# Tuning a nanobody against a bacterial PilZ domain

The target is a bacterial PilZ domain-containing protein.

Target sequence: MDKKRIAKRITAGYKAEITYEGITYHGVVENLSETGASITLVIQEKERDFIPGKALKLKFEIQPGETLDLNCTIKWSTKLPPHGLINGIGVVIIDPPWKESSNFL

Starting nanobody: QVQLVESGGGLVQAGGSLRLSCAASGYTSRISIRGWFRQAPGKEREGVAAMSLRLDEALYADSVKGRFTISRDKGKNTVYLQMDSLKPEDTATYYCAAITAPGRHWFLDHWGQGTQVTVSS

Predicted complex (target, then binder):
């Protein structure tokens, strides 16, 4: 088995709800694979930190009528220099498993 | 390649208004965020306003909330900063920026050359 294979990532643009430590935010899934995602969050509070290793719930409509509600772990986070109010977050998808489909990936 | 062109700066009296424009051209389909920054002499550049193009949601620095409004014209790939109730403290060079977030890498495309806003008492 070739363990060097990585899940295919695509550029996306799904509007998403992100729940972290009991607070729900609006964001965008910028990139998506079966095992991970990258997310942009627009947050009014400069003091919110997204800590690698912490849990994050990610909910978005991947196609009309089909919603994914994923439990994730934060892999990396960064505050974007323009304002410090925009967060880039990379996550690993823990559960439930979801299957990549050529029709929407 | 993305290019950003700013316009609309000038001299205005305190309490007045100005509208800044930032037109984007080139390969713009991957732009996720448009934003405005400013830098006064002797100070660090600071964020003023940003807009998520996909969410149509805006956020603002506390110092400008209620006075400044970011908006866009989807047909022209142009983002605006409406600045009302201007104060001398708003005097700065204003820059627009575009943020792309393809995959795991974050970067700013380009900054404009800046447009001067001067607010006199």
């Amino acid at each position: 088995m070739d363990k060097k294979r990585i899940a295919k990532r695509i550029t996306a643009g799904y509007k998403a709800e992100i729940t972290y430590e009991g607070i729900t935010y609006h964001g965008v899934v910028e990139n998506l694979s079966e095992t991970g995602a990258s997310i942009t969050l627009v947050i009014q509070e400069k003091e919110r930190d997204f800590i690698p290793g912490k849990a994050l719930k990610l909910k978005f409509e991947i196609q009309p009528g089909e919603t994914l509600d994923l439990n994730c772990t934060i892999k990396w986070s960064t505050k974007l220099p323009p304002h410090g109010l925009i967060n880039g977050i990379g996550v690993v998808i823990i559960d439930p498993p979801w299957k990549e489909s050529s029709n929407f990936l | 390649q993305v290019q950003l062109v700013e316009s609309g700066g000038g001299l205005v009296q305190a309490g007045g208004s100005l509208r800044l424009s930032c037109a984007a051209s080139g390969y713009t389909s991957r732009i996720s965020i448009r934003g405005w920054f400013r830098q006064a002499p002797g100070k660090e550049r600071e964020g003023v306003a940003a807009m998520s193009l996909r969410l149509d949601e805006a956020l603002y620095a506390d110092s400008v909330k209620g006075r400044f409004t970011i908006s866009r014209d989807k047909g022209k790939n142009t983002v605006y900063l409406q600045m009302d109730s201007l104060k001398p403290e708003d005097t700065a060079t204003y820059y627009c920026a575009a943020i792309t977030a393809p995959g795991r890498h974050w970067f700013l495309d380009h900054w404009g050359q800046g447009t001067q806003v001067t607010v006199s008492s």

All structures and binding outcomes here are computed predictions, not experimental measurements.

## 1. E57S, G103S and R104Y

According to the prediction, these mutations leave the binder about as good at holding the target as the starting design, which remains our reference. In CDR2, S57 gives up a hydrogen bond to target H26. In CDR3, S103 grazes target N31, while Y104 removes a positive charge near target K75 but loosens the contact with W76. The gains and losses may cancel.

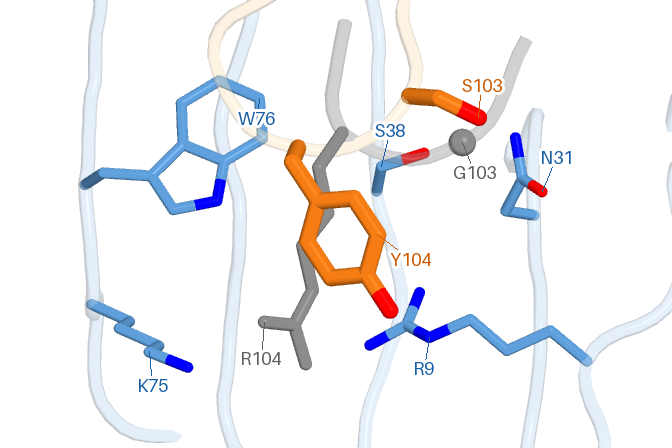
R104Y and G103S near target N31, K75 and W76, with old side chains gray, new ones orange and target residues blue. The close-ups each come from a single predicted structure, whose polar contacts are dashed; only those that persist from model to model count as bonds in the text.

## 2. L55I

L55I places below the reference in predicted binding. The binder's leucine lies against target K15, H26, G27 and V28. Isoleucine branches closer to the backbone and may fit these strands less well, but the candidate cannot be positioned reliably enough to check.

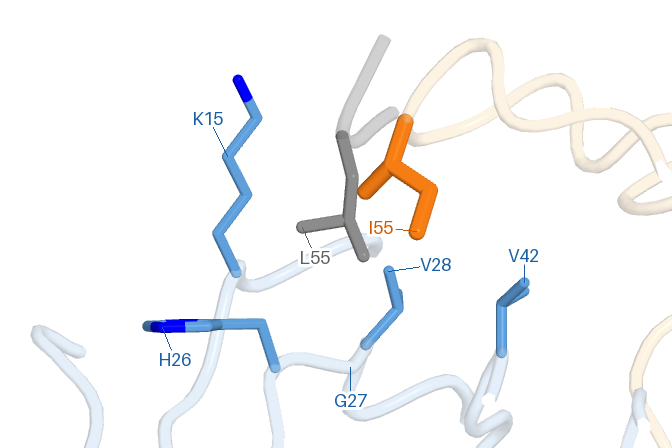
L55I beside target K15, H26, G27 and V28.

## 3. R54Y

With R54Y, the binder is expected to bind much as before, and the reference stays. Tyrosine covers target G13 and V28 just as arginine does, suggesting that this CDR2 contact needs no positive charge.

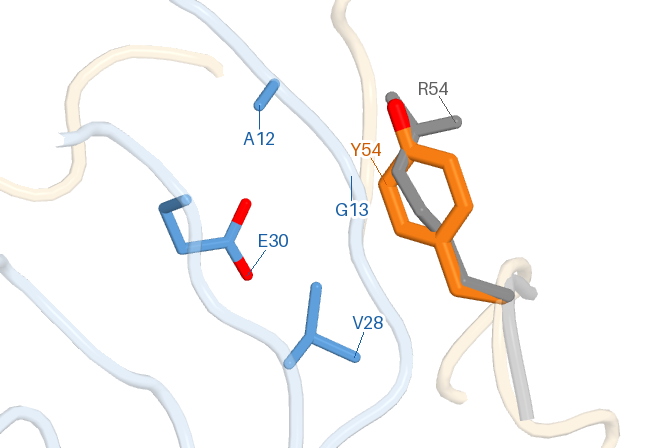
R54Y next to target G13 and V28.

## 4. I33P

Our model suggests that I33P severely hinders recognition of the target. This CDR1 isoleucine rests against target T40 and I86. Proline restricts the backbone and removes its amide hydrogen, so it may distort the loop, though no dependable structure of the complex emerges.

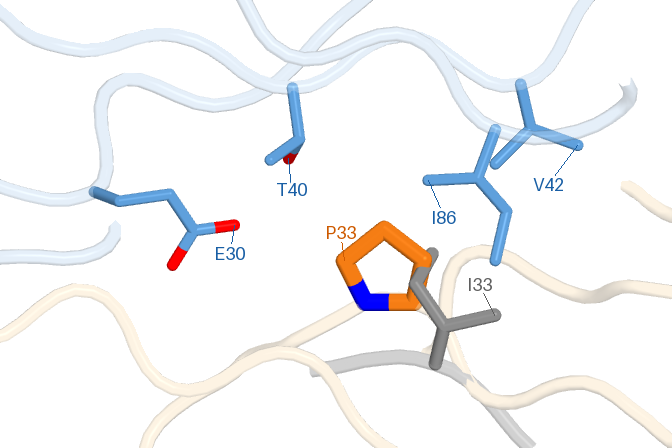
I33P near target T40 and I86.

## 5. L55F, L59Q and L108I

These mutations are predicted to make the binder worse at holding the target. In the reference, L55 covers the target strand around H26, L59 meets target V42, Q44 and L85, and L108 brushes target P81. A bulkier ring or a polar amide could disturb that packing, but the new placement is uncertain and no single mutation can be blamed.

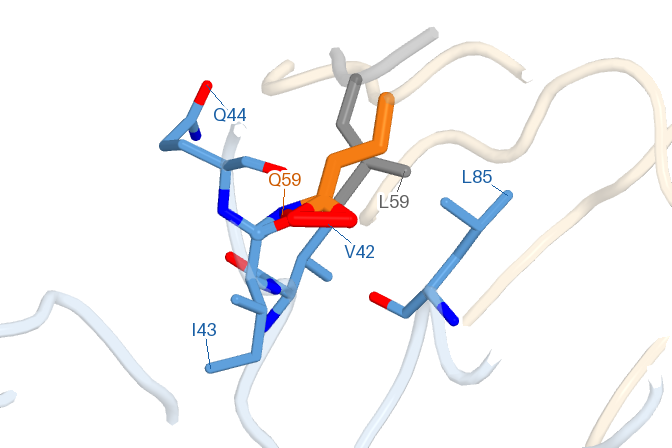
L59Q beside target V42, Q44 and L85.

## 6. L59P

The computed ranking puts L59P above the reference, so it carries forward. At this CDR2 site, proline keeps target V42 and L85 and trades polar Q44 for nonpolar I86. Its compact ring plausibly suits this hydrophobic patch, even though binder A101 and W106 lose some contact elsewhere.

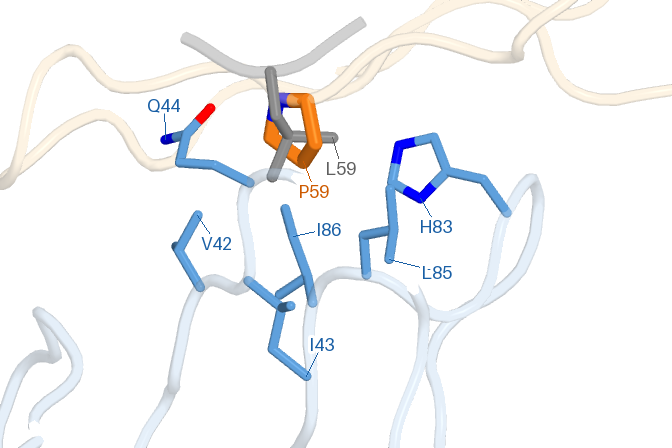
L59P among target V42, Q44, L85 and I86.

## 7. I33V, A50Q and H105G

With these mutations the binder is expected to bind better, and this candidate becomes the reference. Where A50 only skims the target, Q50 reaches from CDR2 to hydrogen-bond with the backbone of target L80, L85 and I86. The smaller V33 keeps target I86 but releases L80. G105 lightly meets the surface around target S38, where histidine has no lasting contact.

The binder also shifts, bringing its framework G47 into a backbone hydrogen bond with target H83. Glutamine's amide is a natural partner for exposed loop backbone, but the credit belongs to the mutations as a set.

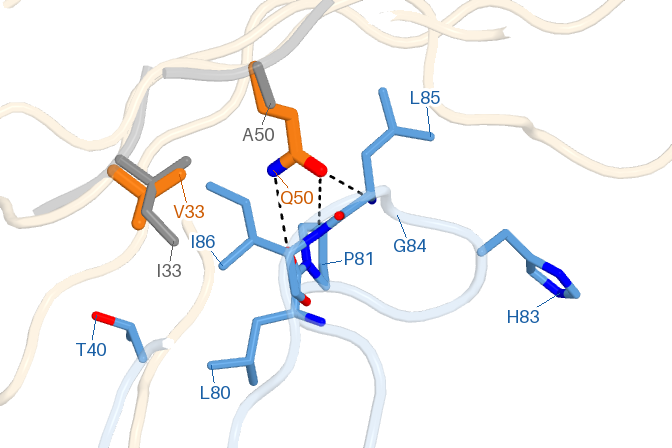
A50Q and I33V near target L80, L85 and I86.

## 8. V33L

Our model suggests that V33L has little effect on recognition, so valine stays. Leucine keeps target I86 and also reaches T40. The extra contact brings no evident benefit, suggesting some latitude in aliphatic size here.

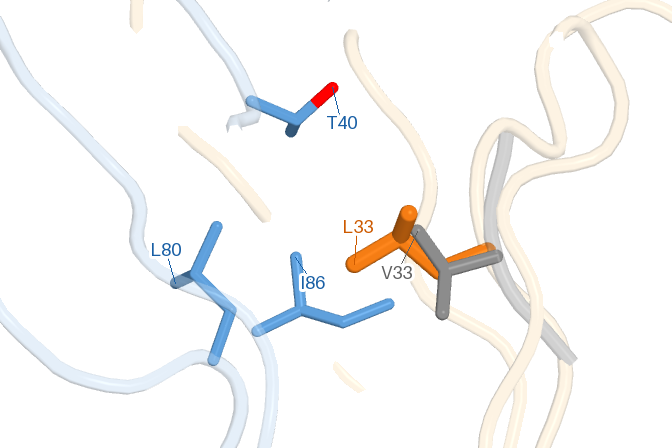
V33L beside target T40, L80 and I86.

## 9. I99M, G103R and G105P

According to the prediction, these CDR3 mutations make the binder far worse at holding the target. M99 keeps target L80 but loses P81. R103 forfeits glycine's backbone hydrogen bond to target N31 and only grazes W76, while P105 finds no stable partner. Replacing both glycines may restrict the loop's shape, although their effect cannot be separated from that of I99M.

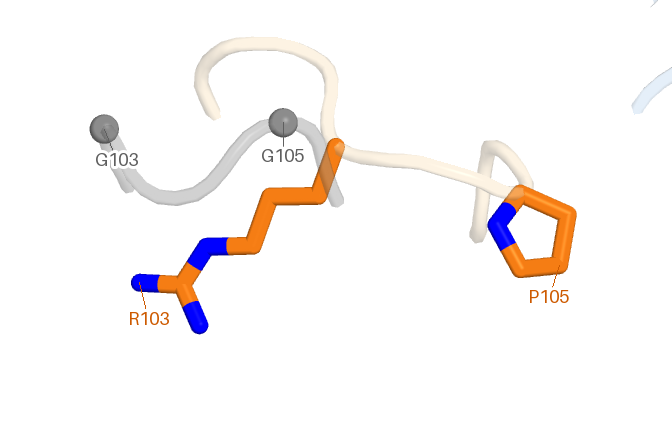
G103R and G105P, with the old binder overlaid on the new pose and no target residue close enough to draw.

## 10. R30T, E57S and R104Y

This combination comes out roughly level with the reference in predicted binding and is not kept. In CDR1, T30 loses arginine's contact with target T11. S57 drops the hydrogen bond to target H26, and Y104 stays at the fringe near target R9. A new backbone hydrogen bond from binder G105 to target S38 may compensate.

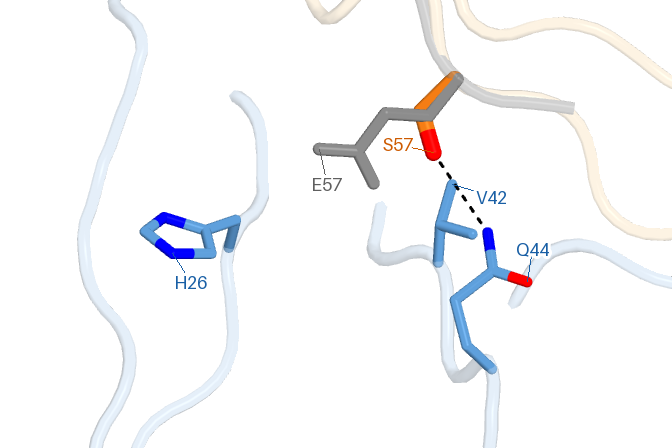
E57S near target H26, V42 and Q44.

## 11. R30W, L55I and E57D

With these mutations, the binder is expected to bind worse. W30 loses target T11, and the shorter D57 touches target V42 instead of bonding to H26. I55 retains leucine's partners and adds target V42. The decline echoes L55I alone, although the other mutations may contribute.

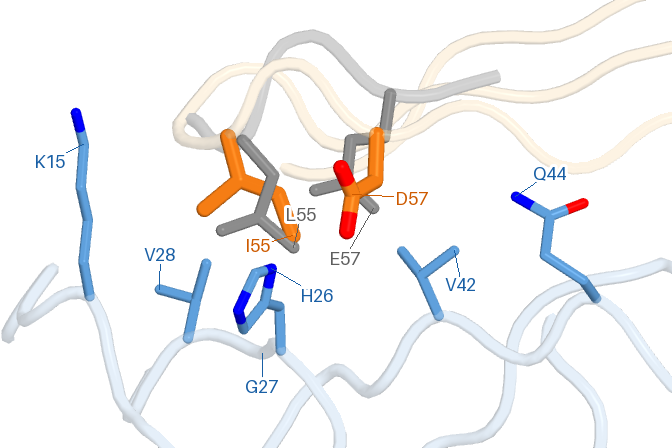
L55I and E57D near target K15, H26, V28 and V42.

## 12. S52Q, G103L and D109N

Our model suggests that these mutations enhance recognition, and all carry forward into the reference. In CDR2, S52 hardly reaches the target, whereas Q52 lies against target V28 and V42 and hydrogen-bonds to E30 and T40. Glutamine seems suited to this mixed surface, with a carbon stem for the valines and an amide for their polar neighbours.

L103 gives up the backbone bond to target N31, and N109 keeps target P81. Q52 is the most visible explanation, but it is not tested alone.

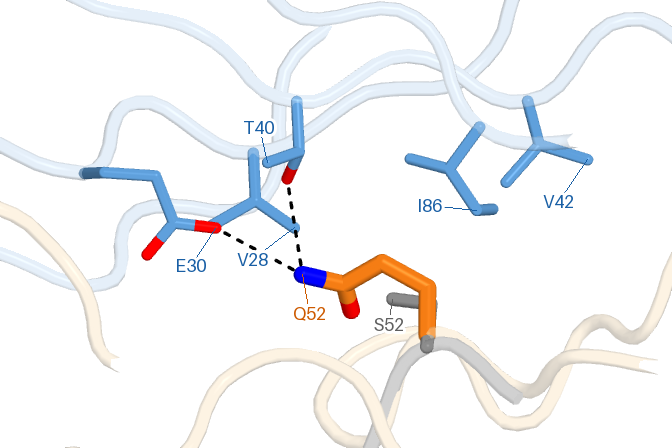
S52Q among target V28, E30, T40 and V42.

## 13. L55Y, E57M and P59L

The prediction is that these mutations weaken the binder's hold. Y55 keeps leucine's contacts and adds hydrogen bonds to the backbone of target A16 and G27, while L59 adds contact with target Q44. Methionine, however, cannot reproduce the bonds E57 now makes to target H26 and Q44, and binder R54 ends up near the similarly charged target K15. These costs may outweigh the gains.

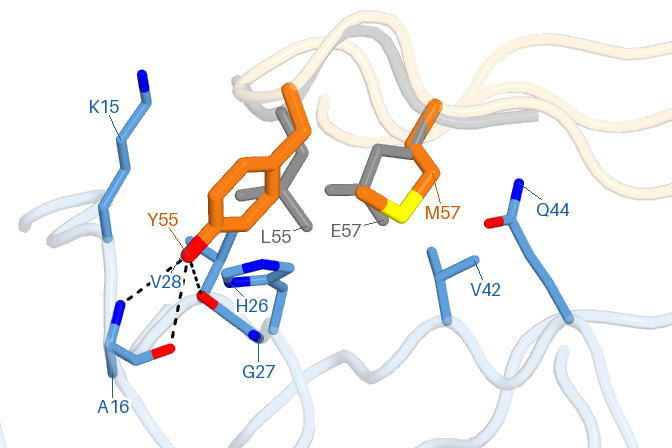
L55Y and E57M near target A16, H26, G27 and Q44.

## 14. S32A, E57A and P59L

The computed ranking places this trio far below the reference. Binder position 32 stays in faint contact with target E30 and T40, but A57 loses the bonds to target H26 and Q44. L59 keeps proline's partners, yet framework F37 and G47 lose their contacts with target P81, G84 and H83. Changes in CDR2 may therefore affect how the framework sits.

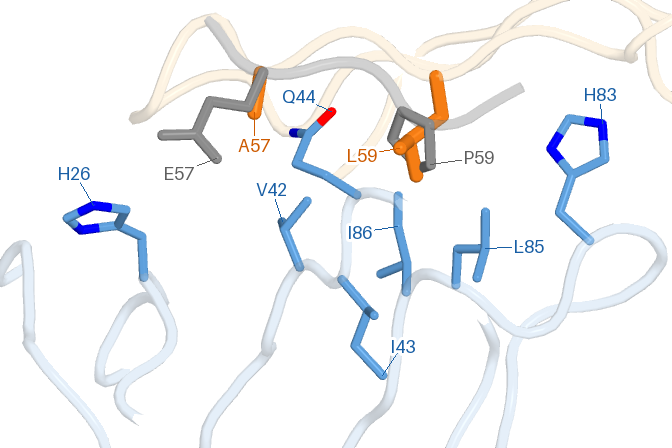
P59L and E57A near target H26, V42, Q44 and L85.

## 15. E57T, P59L and R104S

With these mutations, the binder is expected to bind much worse. T57 loses glutamate's hydrogen bonds and merely brushes target V42, while S104 loses faint contacts around target R9. L59 again preserves local packing while the same framework contacts disappear. Because serine at 57 is tolerated in earlier combinations and proline beats leucine at 59 on its own, P59L is a likely contributor.

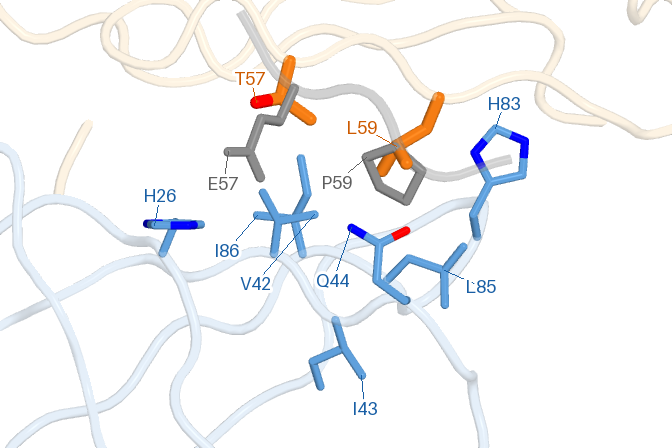
P59L and E57T near target H26, V42, L85 and I86.

## 16. Q50N, E57D and R104L

Our model suggests that these mutations hinder recognition. N50 bonds to the backbone of target P81 instead of L80, L85 and I86. D57 keeps target Q44 but loses H26, and L104 only skims target W76. The binder shifts, breaking the bond between its G47 and target H83. N50 and D57 each preserve a functional group on a shorter stem, which suggests that reach matters.

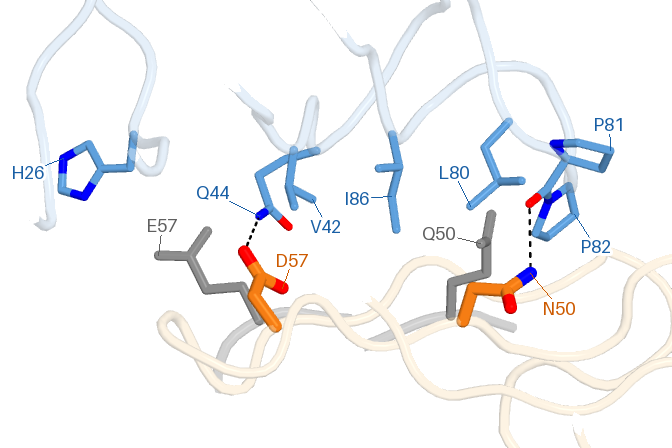
Q50N and E57D near target H26, Q44, L80, P81 and I86.

## What this target wants from a binder

The best design is candidate 12, predicted to bind far better than the start. It carries I33V, A50Q, S52Q, L59P, G103L, H105G and D109N.

Final sequence: QVQLVESGGGLVQAGGSLRLSCAASGYTSRISVRGWFRQAPGKEREGVAQMQLRLDEAPYADSVKGRFTISRDKGKNTVYLQMDSLKPEDTATYYCAAITAPLRGWFLNHWGQGTQVTVSS

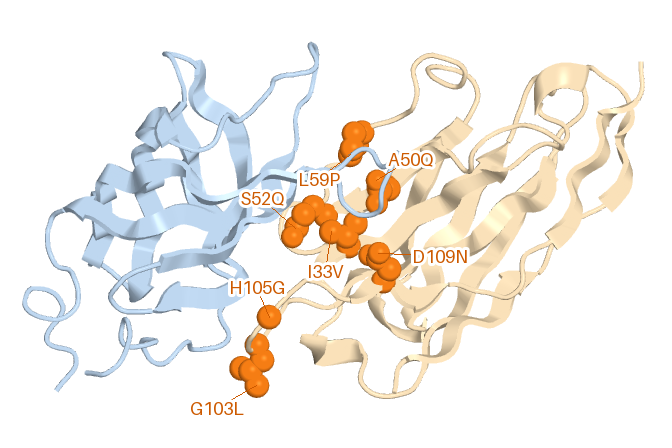
The final complex, with the target pale blue, the binder pale orange and side chains that differ from the start as orange spheres.

The predictions favor a CDR2 that combines long polar side chains with close hydrophobic packing. Binder Q50 reaches the backbone of the target's L80–I86 loop, and Q52 bridges target E30 and T40, though each arrives alongside other mutations. Proline at 59, the only improvement isolated by a single mutation, sits against target V42, L85 and I86. Leucine is favored at 55, over the target's H26–V28 strand. Glutamate at 57 bonds to target H26 and Q44, but is not shown to be essential.

Around this core, the predictions favor an aliphatic residue at binder position 33. Framework F37, G47 and W111 hold the target loop together with CDR3 I99 and N109, while the binder's aromatic W106 and F107 cover target W76. Binder positions 54 and 104 appear more forgiving.

The modelled results argue against proline at 33, isoleucine at 55 and a return to leucine at 59. They also caution against shortening Q50 and E57 together, and against combining I99M, G103R and G105P. Extra contacts alone do not ensure better predicted binding, so check what each mutation costs across the rest of the interface.